The surface this nanobody covers belongs to a WYL domain-containing protein from Chloroflexota. It is a patch of strands and adjoining loops, rich in nonpolar side chains, with backbone groups available for hydrogen bonding.

Target sequence: MVSASEADAIIAEHKVIAVNLRWSRDGRNYRLDAAVLSLESGHMLRLRGFVGRTNRSLAVLFENTPIRKYTVHDRHRDPVSREVIRQPHKHYWDDDWQDKRVYIPDDIRTGDPNEELLDFLAECNIELNGRYLPGTFRELSMP

Starting nanobody: QVQLQESGGGLVQAGGSLRLSCAASGNTFSTDMYGWYRQAPGKEREFVAAIFSNGGTVYADSVKGRFTISRDNAKNTVYLQMNSLKPEDTAVYYCASIESEYWGQGTQVTVSS

Predicted starting complex, target first:
Amino acid sequence: MVSASEADAIIAEHKVIAVNLRWSRDGRNYRLDAAVLSLESGHMLRLRGFVGRTNRSLAVLFENTPIRKYTVHDRHRDPVSREVIRQPHKHYWDDDWQDKRVYIPDDIRTGDPNEELLDFLAECNIELNGRYLPGTFRELSMP
Amino acid sequence: QVQLQESGGGLVQAGGSLRLSCAASGNTFSTDMYGWYRQAPGKEREFVAAIFSNGGTVYADSVKGRFTISRDNAKNTVYLQMNSLKPEDTAVYYCASIESEYWGQGTQVTVSS
């Protein structure tokens, strides 16, 4: 099990994605999945993304545990403050509440999933050592 | 699915050298990242080295300058050349496919003083 301090340490490490990064269609939705390697520790991580009509998310996972997560249009109640958060927000790992703790980001440009992905990579200290192939998300915008 | 088989471990005196091999099965070898990890008794598994599909490499600080990771795409094999071995290098060494998170069964390296 990952502790909060361990999760924060992994997020702070320099990490790399060594392949081209692109969105794949899943019905009317879009998904993204890539291996991420922590350069100093060698931890094997996953980057996962989802874009749907009503919500989207990005996550970094270690041992199938989301140690950082960004969501849009998800309704979430912070278990410590008990505040209901309806705006784009990020989740972080907490030993008592796991990935249920949230905060409202000021370092991610919201609105365009392509910009959100690039800002999320930067916030998680992930270098893309390949090409990013932007999504057009055409199935979401069609009447 | 990837299968990984390590070989080349053994007993060696401090200051000596060994070369580990990791044979990978499957037809995705050239596009995958591979790594070597090691685990000493009573300790957590630790990172040793990784090699990217484009040939770039990264090393743990404890092995920099002494160990070299390489790959031979024609043989679907990853190597770890270990020079200037120290007793603290004693461990089971594991090859891993980083993209798929598959692990080999490990090969024992023992460095005697």

Numbering runs sequentially along each chain, with no antibody scheme. Every structure and every verdict on binding here is computed rather than measured.

At the start, the binder's CDR1 and CDR2 loops cover target Val16, Ala18 and Leu39, while CDR3 meets Ala35, Leu37, Met44 and Arg46. The framework lies against target Gly42 and Met44. Each variant adds binder mutations to the incumbent, the best design so far.

## Variant 1: CDR1 and CDR3

What does M33L/S97A do?

Prediction: It ranks far lower than the starting design. Binder Met33 originally rests on target Ala18, and Ser97 grazes target Met44. Both replacements look conservative, yet the variant cannot be placed reliably on the target, and neither can be singled out.

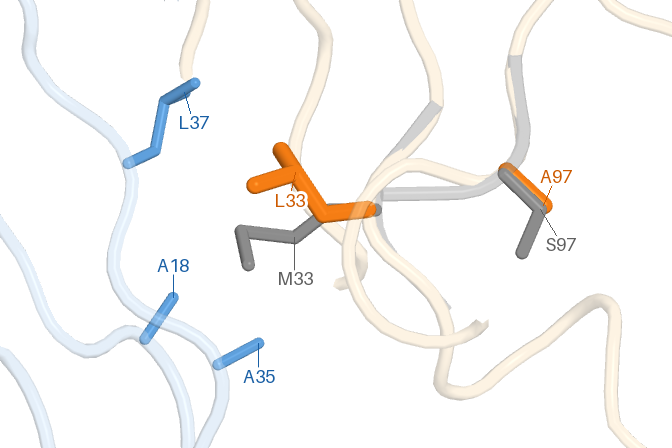
M33L/S97A laid onto the earlier pose near target Ala18, Ala35 and Leu37, with old side chains gray, new ones orange and target residues blue. Dashes in these pictures mark polar contacts in a single prediction; the text follows the consensus of the predictions, so the two can differ.

## Variant 2: CDR2 and CDR3

How does F52L/S53Y/E101D fare?

Prediction: The calculation strongly disfavors it. In the incumbent, binder Phe52 covers target Val16 and Ala18, Ser53 brushes Ala18, and Glu101 leans on Met44. Shrinking two side chains and enlarging the third leaves no dependable binding mode.

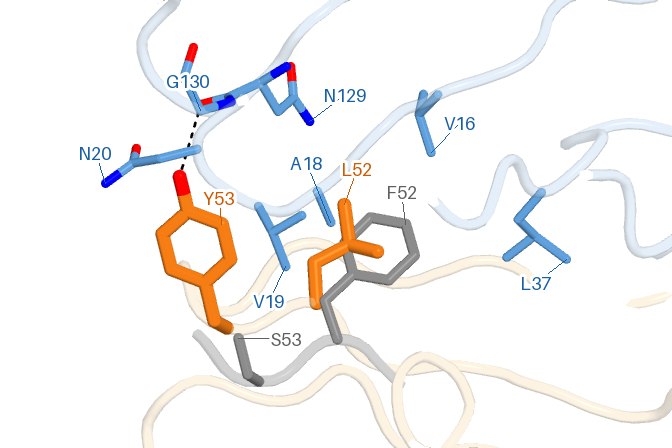
F52L and S53Y near target Val16, Ala18 and Val19.

## Variant 3: Position 52

What about F52L alone?

Prediction: It ranks about level with the incumbent, which stays. Binder Leu52 reaches target Val16 and Ala18 just as the ring did, and binder Met33 gains contact with target Ala35. An aliphatic side chain seems sufficient here, so the previous loss probably involves S53Y or E101D.

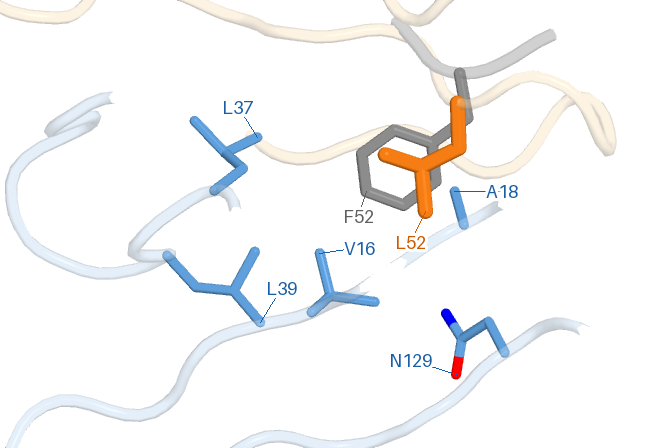
F52L beside target Val16 and Ala18.

## Variant 4: Three nonpolar replacements

Where does N54I/I98M/E99I land?

Prediction: Far below the incumbent. Before mutation, binder Asn54 skims target Asn129, and Ile98 sits on Leu37 and Met44. Binder Glu99 touches target Ala35 and hydrogen-bonds through its backbone to Arg46. The variant's placement is too uncertain to show which change matters.

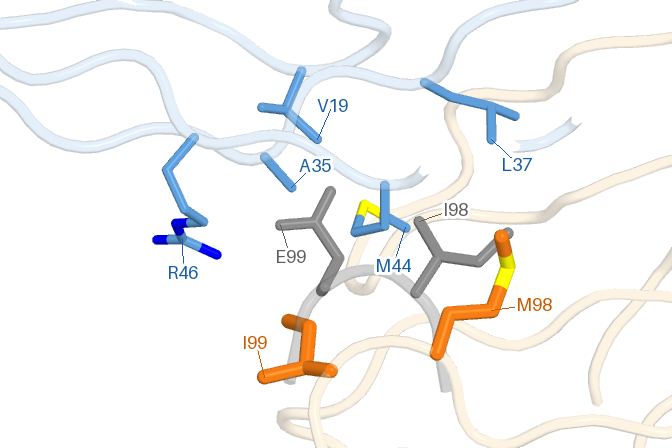
E99I and I98M near target Ala35, Leu37, Met44 and Arg46.

## Variant 5: Proline and leucine

What follows from F52P/E99L?

Prediction: A much weaker binder is expected, and no trustworthy pose emerges. Proline has less reach than binder Phe52 toward target Val16 and Ala18, while leucine removes the charge beside target Arg46. Either could contribute.

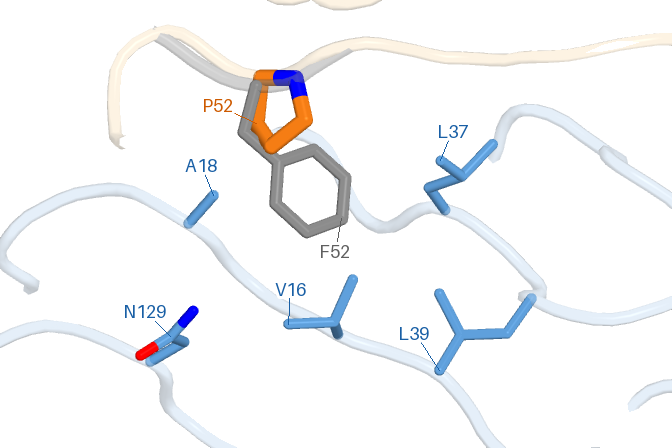
F52P laid onto the earlier pose, near target Val16 and Ala18.

## Variant 6: Leucine at 99

And E99L by itself?

Prediction: It ranks far lower. This one mutation is enough to make the pose unreliable. Leucine could in principle keep the backbone bond to target Arg46 and the contact with Ala35, so the side chain's character is the likely issue. A branched, oily group may be a poor neighbor for the charged arginine.

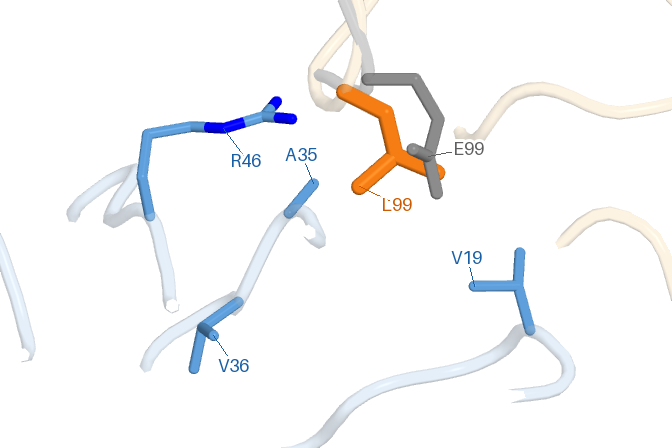
E99L laid onto the earlier pose, near target Ala35 and Arg46.

## Variant 7: Positions 58 and 97

How is V58Q/S97F judged?

Prediction: It is heavily disfavored. Binder Val58 in CDR2 lies against target Leu39, and Ser97 only just reaches Met44. Both replacements are larger, so crowding is plausible, but there is no settled pose in which to check.

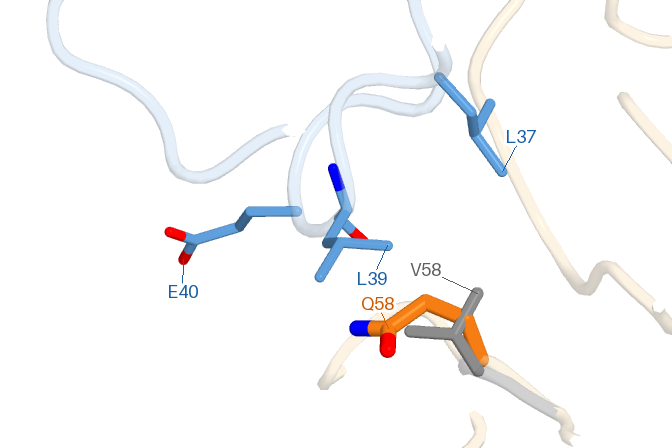
V58Q laid onto the earlier pose, near target Leu39 and Glu40.

## Variant 8: Two serines

What happens with S53Y/S97K?

Prediction: The variant ranks far lower and has no convincing placement. These binder serines make only glancing contact with target Ala18 and Met44, respectively. Such light contact need not mean there is room for a tyrosine or lysine.

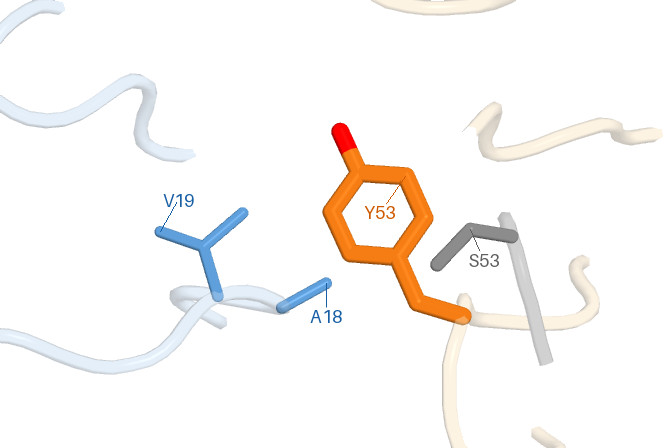
S53Y beside target Ala18 and Val19.

## Variant 9: Serine at 99

How does E99S compare?

Prediction: It ranks higher and becomes the incumbent. Binder Ser99 gives up the glutamate's contact with target Ala35 but keeps the backbone bond to Arg46, while binder Met33 now reaches Ala35. The negative charge appears dispensable, and a small polar group seems to suit this spot better than leucine.

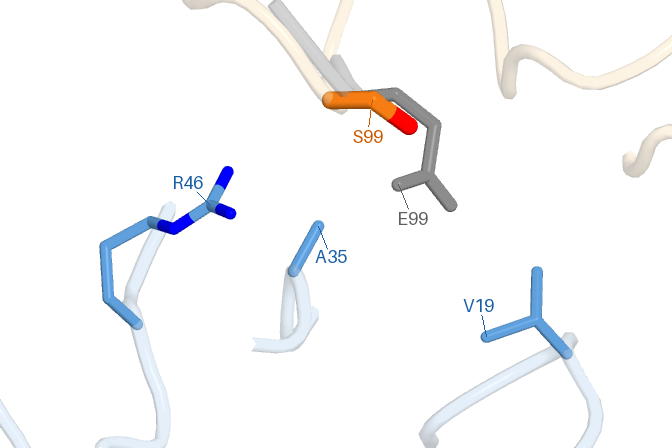
E99S near target Ala35 and Arg46.

## Variant 10: Neighbors in CDR3

What does I98V/S99Q bring?

Prediction: It is expected to bind much more weakly. Binder Val98, a carbon shorter than isoleucine, keeps target Met44 but loses Leu37. Binder Gln99 retains the Arg46 bond and adds contact with target Ala35. Elsewhere, binder Met33 picks up target Leu37, and Phe47 loses Ser41. Rearranged packing may be the cost, though neither mutation is isolated.

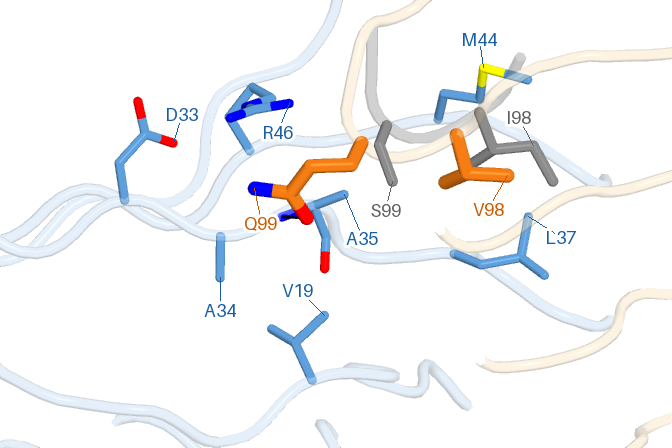
I98V/S99Q near target Ala35, Leu37, Met44 and Arg46.

## Variant 11: All three loops

What is the verdict on T31S/V58D/I98V?

Prediction: It falls far behind, without a credible pose. In the incumbent, binder Thr31 grazes target Val19, Val58 meets Leu39, and Ile98 spans Leu37 and Met44. Aspartate would put a charge against a nonpolar leucine, which is one possible explanation.

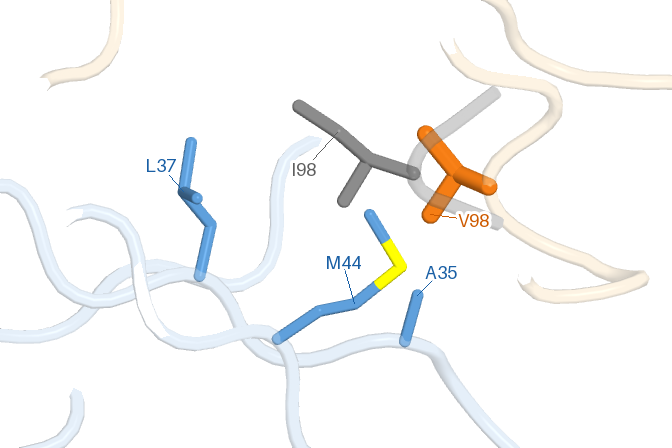
I98V near target Leu37 and Met44.

## Variant 12: Positions 52, 58 and 99

How does F52L/V58S/S99Q rank?

Prediction: Higher, so all three mutations carry forward. Binder Ser58 stays against target Leu39 and adds a hydrogen bond to its backbone, which valine's side chain cannot make. Binder Leu52 holds target Val16 but not Ala18, Gln99 keeps the Arg46 bond, and Glu101 leaves Met44. The new bond is an appealing explanation, but the gain belongs to the set.

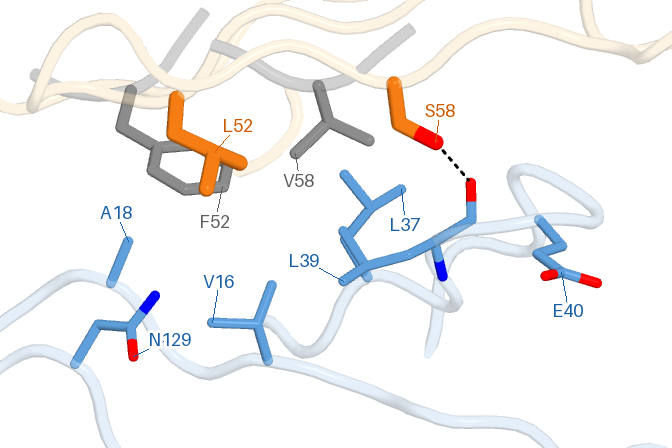
F52L and V58S near target Val16, Ala18 and Leu39.

## Variant 13: Arginine, glycine and tyrosine

What comes of S53R/S58G/Q99Y?

Prediction: The calculation strongly disfavors it. Binder Arg53 keeps the bond that Ser53 makes to the backbone of target Ala18. Binder Tyr99 retains the Arg46 bond, touches target Val19 and Ala35, and bonds to the Val19 backbone, while binder Asn54 gains a bond to target Asn129. Gly58, however, loses the bond to target Leu39 and most of that contact. This loss may matter, but the added contacts plainly do not guarantee a higher rank.

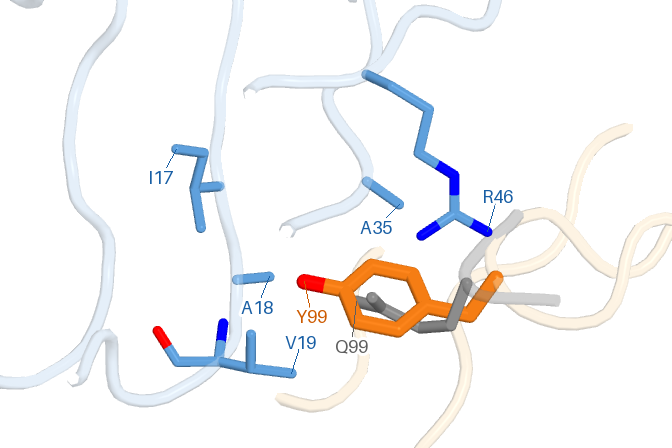
Q99Y near target Val19, Ala35 and Arg46.

## Variant 14: Positions 53 and 98

What effect does S53P/I98V have?

Prediction: A stronger binder is expected, and it takes over as incumbent. Binder Pro53 trades serine's hydrogen bond for nonpolar contact with target Ala18, and may also stiffen CDR2. Binder Val98 reaches both target Leu37 and Met44 this time. Val98 and Gln99 also appear together in variant 10, so their effect seems to depend on CDR2, which now differs.

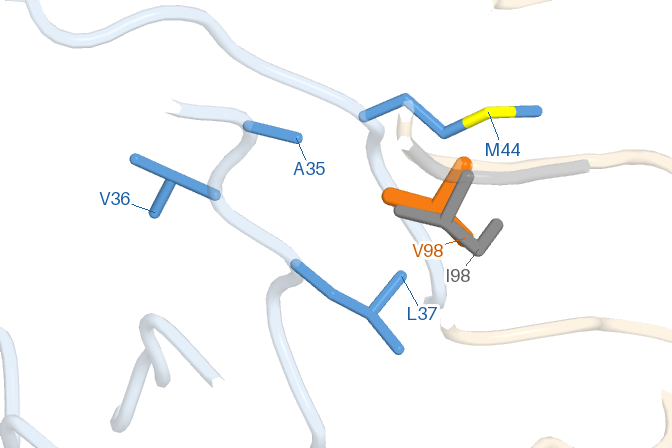
I98V beside target Leu37 and Met44.

## Variant 15: CDR1 and CDR2

Where does T31H/M33R/S58T stand?

Prediction: It ranks far lower, with its position on the target unresolved. Binder Met33 by now covers target Ala18, Ala35 and Leu37, an unwelcoming place for arginine's charge. That is an inference, since the variant also alters Thr31, at the fringe of target Val19, and Ser58, the partner of Leu39.

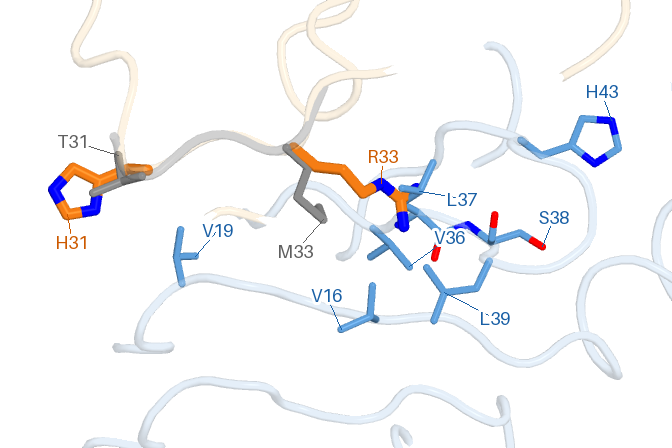
M33R and T31H laid onto the earlier pose, near target Val19 and Leu37.

## Variant 16: Positions 52 and 97

How does L52P/S97D do?

Prediction: Much weaker binding is expected. Binder Pro52 loses leucine's hold on target Val16, and Asp97 lacks even serine's faint touch on Met44. Neither contacts the target consistently, and a new bond from binder Asn54 to the backbone of target Asn129 evidently does not compensate.

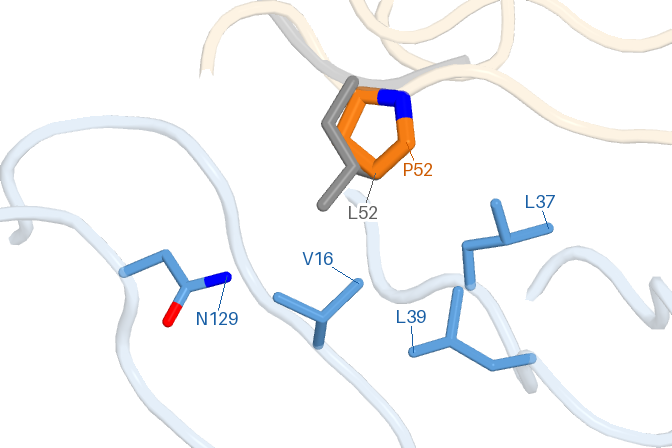
L52P near target Val16, Leu37 and Leu39.

## What the target wants

The best design overall is variant 14, which differs from the start by F52L/S53P/V58S/I98V/E99Q. It ranks far higher than the starting nanobody, and its interface is predicted with confidence.

Final nanobody: QVQLQESGGGLVQAGGSLRLSCAASGNTFSTDMYGWYRQAPGKEREFVAAILPNGGTSYADSVKGRFTISRDNAKNTVYLQMNSLKPEDTAVYYCASVQSEYWGQGTQVTVSS

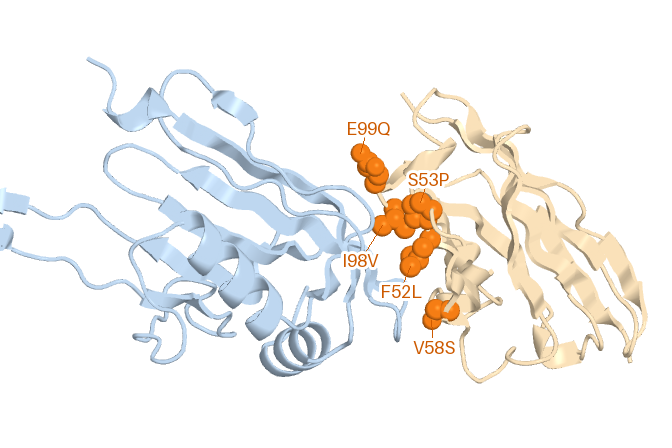
The final complex, with the target pale blue, the binder pale orange and side chains that differ from the start as orange spheres.

The predictions favor moderately sized nonpolar side chains over the target's hydrophobic patch. Binder Met33 covers target Ala18, Ala35 and Leu37, Leu52 meets Val16, Pro53 rests on Ala18, and Val98 bridges Leu37 and Met44. The unmutated framework completes the cover, with binder Tyr37 bonding to the backbone of target Gly42, Phe47 against Ser41 and Gly42, and Trp103 on Met44.

Polar side chains are favored at two other positions. Binder Ser58 bonds to the backbone of target Leu39, and position 99 accepts serine or glutamine while its own backbone bonds to target Arg46.

The clearest thing to avoid is leucine at binder position 99, which is disfavored on its own. Proline at 52, bulky residues at 53, and replacements for Met33 or Ser97 appear only in low-ranking combinations, so those warnings are less certain.